# Mutating a minibinder against a Vagococcus thioesterase-like protein

The target is a fluoroacetyl-CoA-specific thioesterase-like domain-containing protein from Vagococcus, or possibly one domain of it.

Target sequence: MYEKEFLVMDTMTAKVMGSGDLPVLATPSLIAAVEETCRDFMKQRLSQEQTSVGVSISCQHLHPTGIGQSFVVKIIEKKFEKRKSEYIFEVADKRTKIAEGTHIRVIVNRQRFMKNLEN

Starting binder: GLTPEQQYLLHQMEQEKLLELFDEAMEEAGDDDDEEIDDAIDARMPRFKARMAAAREALEAQN

Predicted structure:
Amino acid sequence: MYEKEFLVMDTMTAKVMGSGDLPVLATPSLIAAVEETCRDFMKQRLSQEQTSVGVSISCQHLHPTGIGQSFVVKIIEKKFEKRKSEYIFEVADKRTKIAEGTHIRVIVNRQRFMKNLEN
Amino acid sequence: GLTPEQQYLLHQMEQEKLLELFDEAMEEAGDDDDEEIDDAIDARMPRFKARMAAAREALEAQN
């Protein structure tokens, strides 16, 4: 079971990010933490020439978490198919599960992918 | 520029189209040939970029 812990900083709040009015963990910040956790797990399987890119995320953000509280992203299930990896995740703070969903990442050649983004 | 809501919509469109691109590339190439998969991805990137540029322009026109 792979997991990673995060601390809610004020820069991660909906108020500061502009996605909402309240000083609570923003959904985009929670999603970024999920992506980071899945990326870190996948990085162990990649060569130096490869990286993974996120191509899908579905998340239900069930409960708010305040500044100074921590939360844990946990990868519950993993499925790998060639260059695609699929994850089921759960996120919890100290009191309850605060989010759940799915994420898909694809493995690409780092230099070729970046070259394609150039003109 | 885009509003935060428009940026979110564009990001969702980008992820959807990139997944489609990847699935098509894997279907075209053989299961065990990384070079064929990478070549198929490369071939599809110009159209992907053009579609994303058009989507951004369409969103900006709404402002």
């Amino acid at each position: 079971m792979y997991e990673k812990e995060f601390l809610v900083m004020d820069t991660m709040t909906a108020k500061v990010m502009g996605s909402g009015d309240l000083p609570v963990l923003a959904t985009p910040s929670l999603i970024a933490a999920v992506e980071e956790t899945c990326r870190d797990f996948m990085k162990q399987r990649l060569s130096q020439e490869q990286t993974s890119v996120g191509v899908s995320i579905s998340c239900q953000h069930l409960h708010p978490t305040g500044i100074g509280q921590s939360f844990v992203v946990k990868i519950i299930e993993k499925k790998f198919e060639k260059r695609k990896s699929e994850y089921i995740f759960e996120v919890a703070d100290k009191r309850t599960k605060i989010a759940e969903g799915t994420h898909i990442r694809v493995i690409v050649n780092r230099q070729r992918f970046m070259k394609n983004l150039e003109n | 520029g885009l509003t935060p809501e428009q940026q979110y919509l564009l990001h969702q469109m980008e992820q959807e189209k990139l997944l489609e691109l990847f699935d098509e590339a894997m279907e075209e190439a053989g299961d065990d040939d990384d070079e064929e998969i990478d070549d198929a991805i490369d071939a599809r990137m110009p159209r992907f970029k053009a579609r994303m540029a058009a989507a951004r322009e369409a969103l900006e026109a709404q402002n």

Every structure and every change in binding described here is a computed prediction, not a measurement.

1. I37P+M45N changes two hydrophobic residues in the binder's second helix. The starting design, our initial reference, has no reliable placement on the target, so neither residue has known contacts. The pair is predicted to be harmful, and the variant cannot be placed either. Proline interrupts a helix's backbone hydrogen bonds and asparagine is a poor helix former, so the fold itself may suffer.

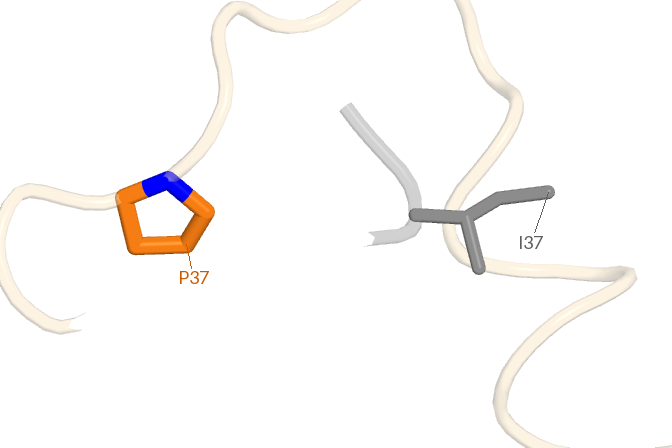
I37P, with no target residue near enough to draw; close-ups show the old side chain in gray, the new one in orange and target residues in blue. In every panel, a dashed line is a polar contact in that particular model; the text follows the consensus of the predictions, so the two can differ.

2. Q15F+F22E+M26Y rewrites three positions in the binder's first helix, none with an identifiable partner on the target. The prediction is that this is harmful, and the binding mode stays uncertain. Replacing an aromatic ring with a carboxylate at 22 could remove useful nonpolar surface, but the new rings at 15 and 26 could also be responsible.

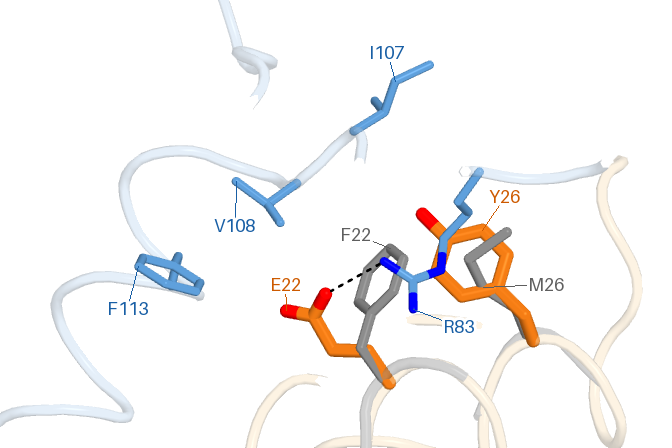
F22E and M26Y, with target R83, I107, V108 and F113.

3. F22Y adds just a hydroxyl to the first-helix phenylalanine, whose contacts are unresolved. This mutation is predicted to be harmful, and it yields no trustworthy complex. Since both replacements tried at 22 introduce polar atoms, one reasonable inference is that the position prefers a purely hydrophobic side chain.

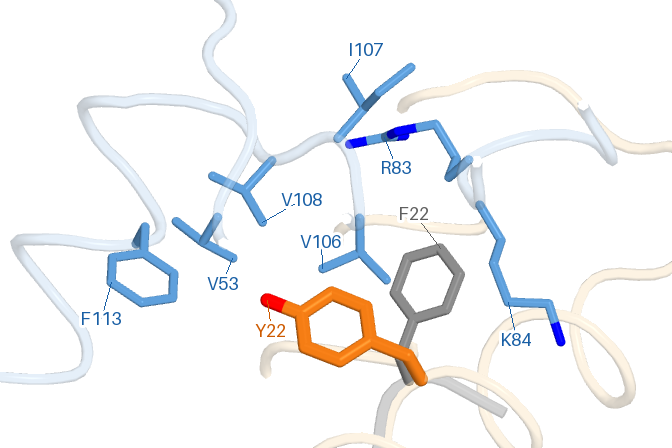
F22Y, with target residues including V53, V106, V108 and F113.

4. D31A+I37M+K49L removes a negative charge from the binder's connecting loop, and swaps an isoleucine and a lysine in its second helix for other aliphatic residues. None of the old side chains has a defined contact. The combination comes out as harmless in the prediction but gains nothing, so the reference stays. With the binder still unplaced, this says little about what those positions would need in a complex.

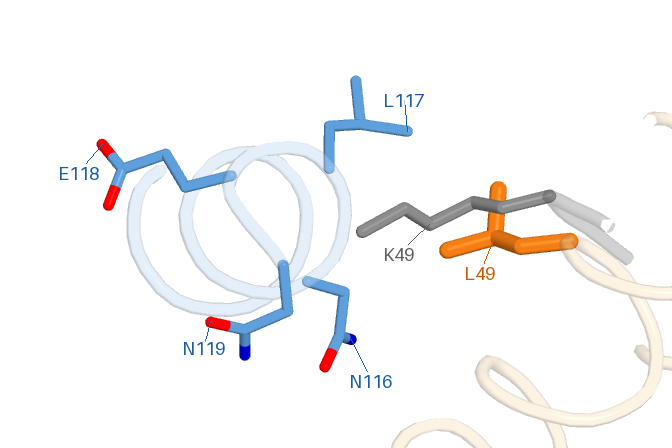
K49L, with target N116, L117, E118 and N119.

5. D31S+E35Y replaces two binder acids, one in the loop and one early in the second helix, neither with an established partner. The predicted effect is neutral. No convincing interface appears, which suggests that shedding these negative charges is not enough to give the binder a foothold.

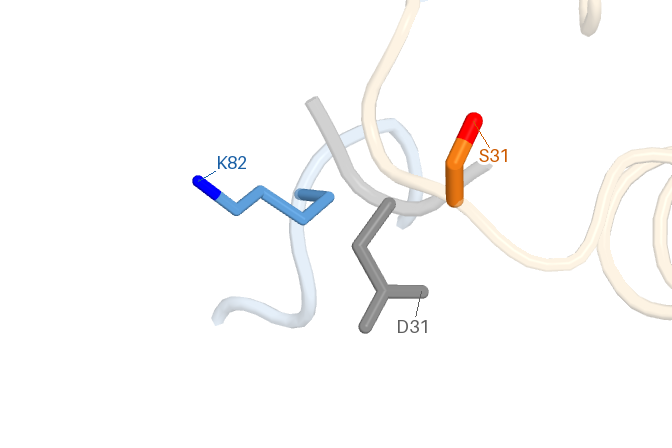
D31S, with target K82.

6. Q15R+D42N adds a positive charge to the binder's first helix and removes a negative one from the second. What the old residues touch is unknown. Together the mutations are predicted to be harmful. The variant has no dependable pose to explain why, and the cost could come from the long arginine, the missing carboxylate or both.

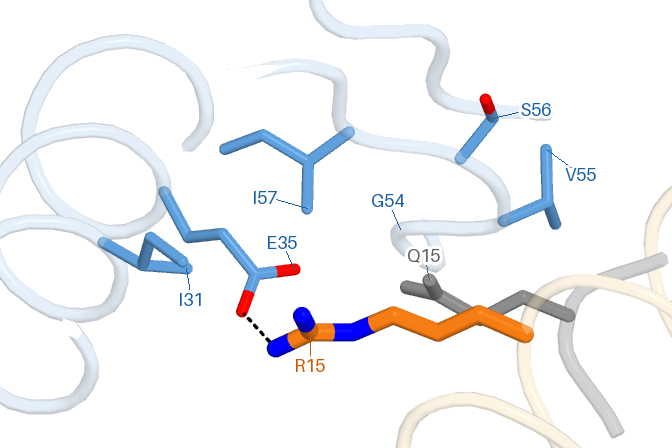
Q15R, with target I31, E35 and G54 through I57.

7. D23N+D38R neutralizes an aspartate in the binder's first helix and reverses the charge of another in the second, again with no contacts to go on. This pair is predicted to be harmful, and its placement remains unclear. Like the previous variant, it makes the binder less acidic and loses ground. Yet removing the acids at 31 and 35 appears tolerated, so the location of a charge may matter more than the total.

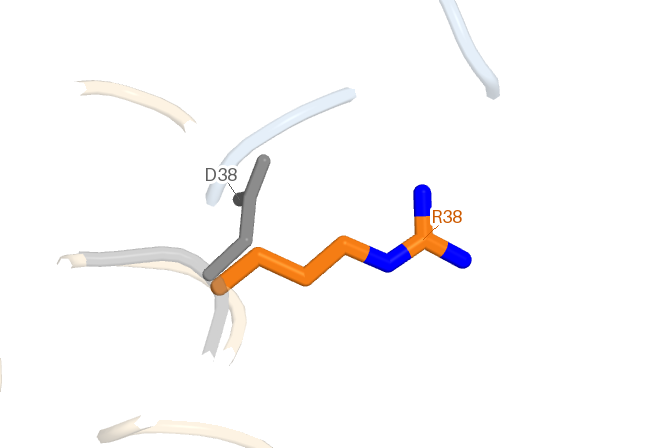
D38R, with no target residue within drawing range.

8. M26L+M45D replaces a methionine in each binder helix, neither of which can be assigned a partner. The result is predicted to be harmful, with no credible binding mode. Leucine keeps position 26 hydrophobic, so aspartate at 45 is the more drastic change. Both polar replacements at 45 now belong to unfavorable variants, hinting at a nonpolar preference, though neither is tested alone.

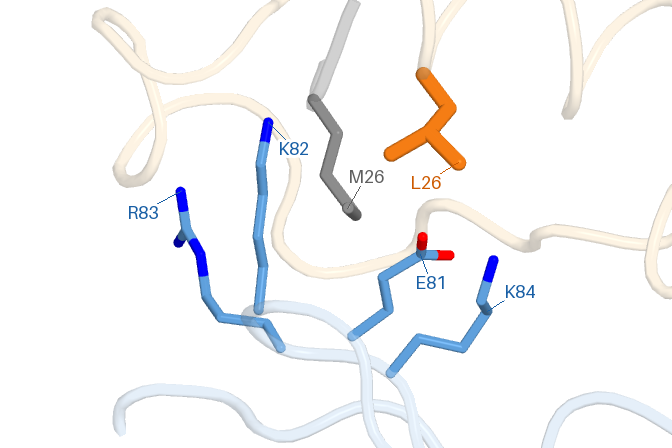
M26L, with target E81, K82, R83 and K84.

9. Q15Y+D38H puts aromatic rings in place of a first-helix glutamine and a second-helix aspartate, both with undetermined contacts. The prediction again comes back as harmful, and the complex is still unresolved. Bulky residues at 15 and loss of the acid at 38 each recur among the unfavorable variants, but this pairing cannot separate them.

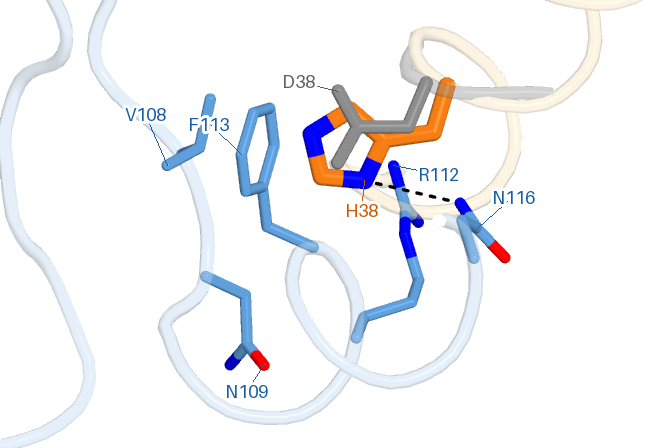
D38H, with target V108, N109, R112, F113 and N116.

10. D31M+K49E makes the binder's loop aspartate hydrophobic and reverses the charge at 49 in the second helix. Neither original residue has a known role in binding. The variant is predicted to be harmless, though no better than the reference and no easier to place. Alanine, serine and methionine at 31 have all appeared in neutral variants, so that loop position looks permissive.

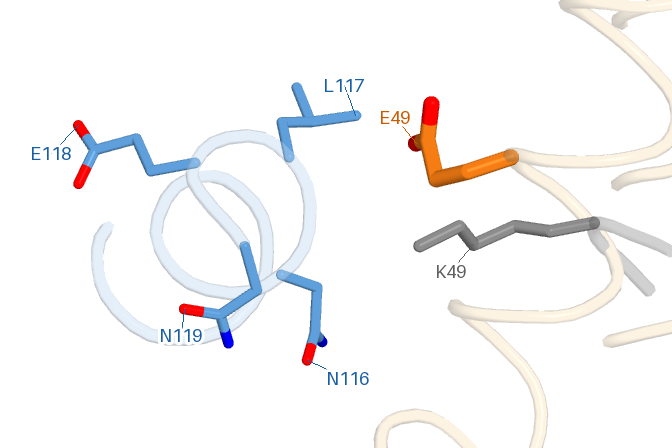
K49E, with target N116, L117, E118 and N119.

11. Q15M exchanges a first-helix glutamine, its partners undefined, for a nonpolar side chain of similar length. Predicted binding is essentially unchanged, and the starting design remains the reference. There is still no reliable interface. Slender, flexible methionine may be easier to accommodate than phenylalanine, arginine or tyrosine, although each of those came with other mutations.

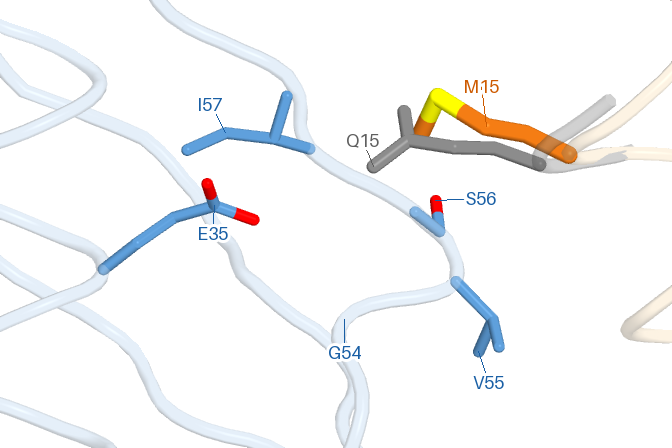
Q15M, with target E35, G54, V55, S56 and I57.

12. Q12M makes the same exchange about one turn earlier in the first helix, at another glutamine with no assigned contacts. It is predicted to be very helpful, and the variant becomes the reference. The binder now has a well-defined pose, in which M12 rests against I57 on a target strand. Methionine can cover a hydrophobic side chain without burying a polar amide, and this probably anchors the helix. Contacts can now be read along both binder helices, so the large gain likely reflects the whole interface settling into place.

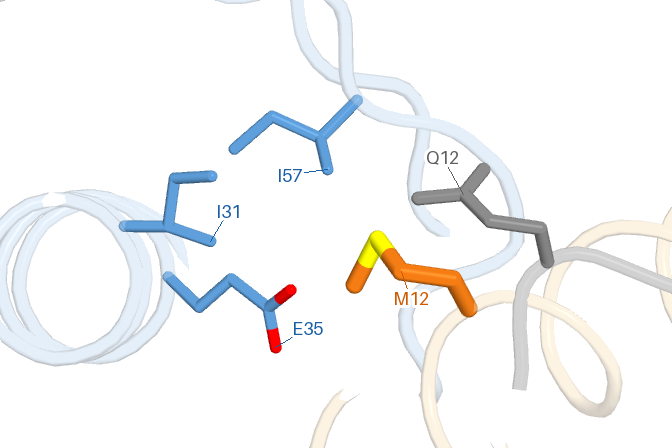
Q12M, with target I31, E35 and I57.

13. E35W, made on the Q12M reference, replaces a second-helix glutamate that forms a salt bridge with target R112. The mutation is predicted to be harmless but brings no benefit, and it is not kept. The tryptophan only grazes R112, and farther along the helix binder K49 loses its hydrogen bond to the backbone of target L117. The salt bridge seems dispensable, perhaps because the neighboring binder acids D38, D39 and D42 can also serve that arginine.

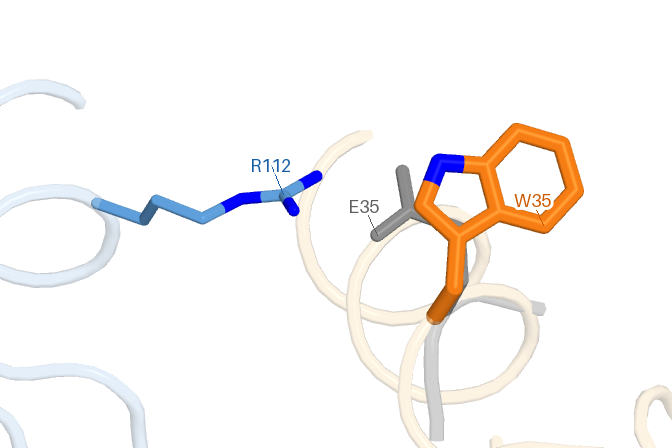
Binder E35W, with target R112.

14. L19A+I37S+K49L alters both binder helices. In the reference, L19 lies against target V55 and I37 against target R83. K49 leans on target N116 and L117 and hydrogen-bonds to the backbone of N116, L117 and N119. The combination is predicted to be very harmful, and the defined pose disappears. Alanine and serine offer much less packing surface, and leucine's side chain cannot donate hydrogen bonds, so several supports probably fail together. K49L was also part of neutral variant 4, but that design had no settled interface to lose.

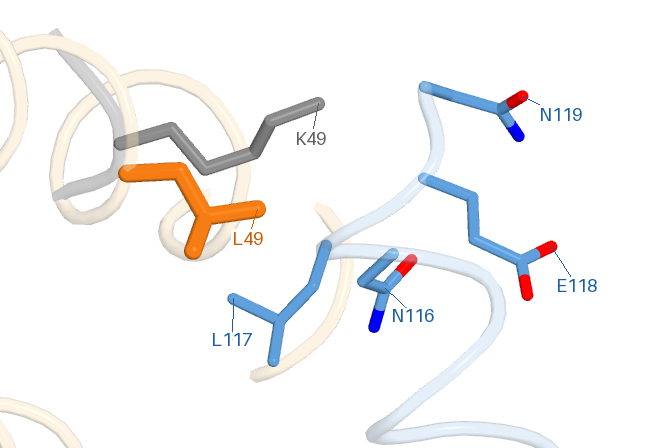
K49L, with target N116, L117, E118 and N119.

15. L19K+M45F+K49R revisits binder L19, which touches target V55, and K49, which holds the backbone at the end of the target chain. It also changes M45, which sits against F113, N116 and L117 on a target helix. This set is predicted to be helpful and becomes the reference. F45 covers the same patch, possibly more snugly with its broad, rigid ring. R49 keeps backbone hydrogen bonds to N116 and N119 and packs against L117 and N119. K19 still touches V55 and now reaches S56, presumably using the hydrocarbon part of its chain. There are apparent costs: K19 brings a positive charge near target K84, and binder L18 loses contact with V55. No single mutation can be credited with the net gain.

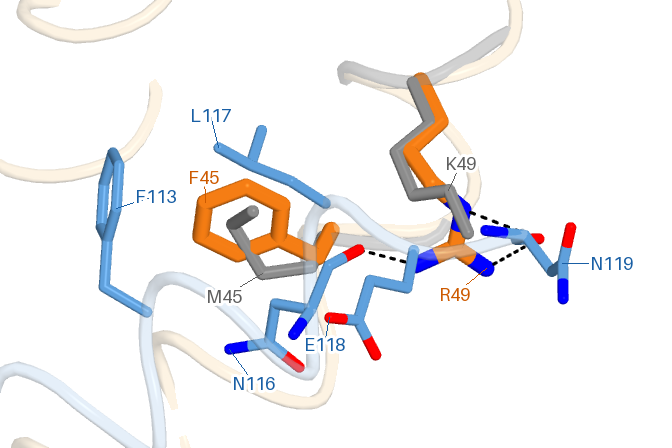
M45F and K49R, with target F113, N116, L117, E118 and N119.

16. Y8F+Q15M changes two residues in the binder's first helix. Y8 rests on target P28 and I31, while Q15 hydrogen-bonds to target E35 and the S56 backbone and lies along G54 and V55. The pair is predicted to be helpful and is carried forward. F8 keeps the same partners, and dropping the hydroxyl may suit their nonpolar surface. M15 gives up the hydrogen bonds but fits against target E35, G54, V55, S56 and I57, likely extending the hydrophobic patch around M12. Q15M alone was neutral in variant 11, so either it needs an established interface to pay off or Y8F supplies the gain.

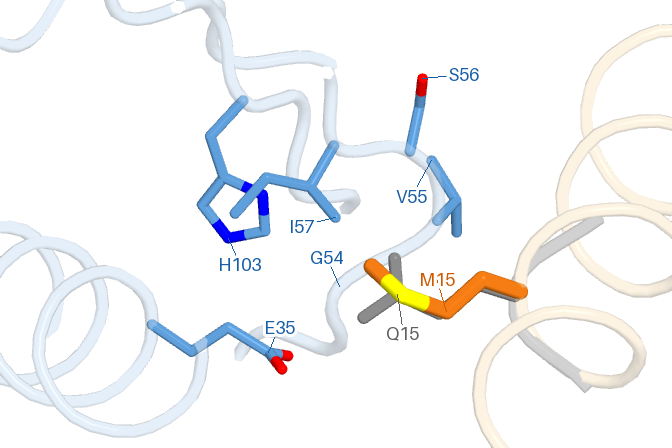
Q15M, with target E35, G54 through I57, and H103.

The best design overall is variant 16, which carries Y8F+Q12M+Q15M+L19K+M45F+K49R. It has a confidently modelled interface and is predicted to bind far better than the start.

Final binder: GLTPEQQFLLHMMEMEKLKELFDEAMEEAGDDDDEEIDDAIDARFPRFRARMAAAREALEAQN

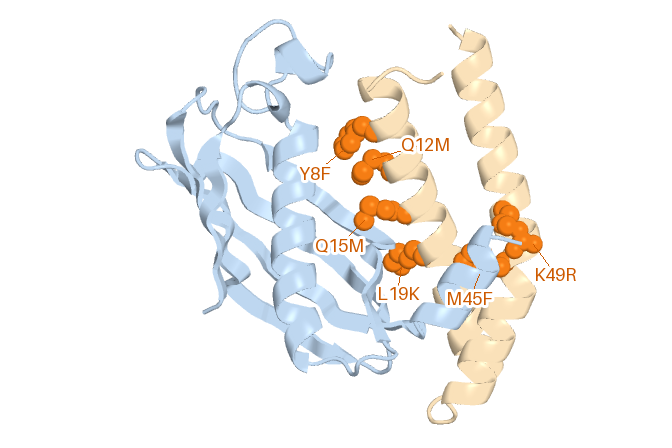
The final complex, with the target in pale blue, the binder in pale orange and the side chains that differ from the start as orange spheres.

Against this target, the predictions favor a hydrophobic face on the binder's first helix. Methionine at 12, against target I57, has the strongest support, since it produces a large predicted gain by itself. Beside it, F8 covers target P28 and I31, M15 follows the strand from G54 to I57, and a long side chain at 19 reaches V55. Binder F22 sits among target V53, V55, V106 and V108, a greasy setting that may explain why even tyrosine is disfavored. Binder H11 adds a hydrogen bond to target E35.

On the second helix, the favored arrangement is a large hydrophobe at 45 against target F113 and L117, and a long, basic hydrogen-bond donor at 49 for the backbone around N116. Acids answer the target's positive residues: binder D23 pairs with K84, D34 and D38 with R83, and E35, D39 and D42 with R112. Binder M26 and I37 also pack against R83. The glutamate at 35 appears replaceable, as does the loop aspartate at 31.

The predictions argue against adding polarity at 22, and against shrinking 19 and 37 while removing the donor at 49. They also disfavor proline at 37, aromatics or arginine at 15, polar residues at 45, and losing the acids at 23, 38 or 42. Those last warnings are more tentative, because they come from combined mutations made before the binder had a defined pose.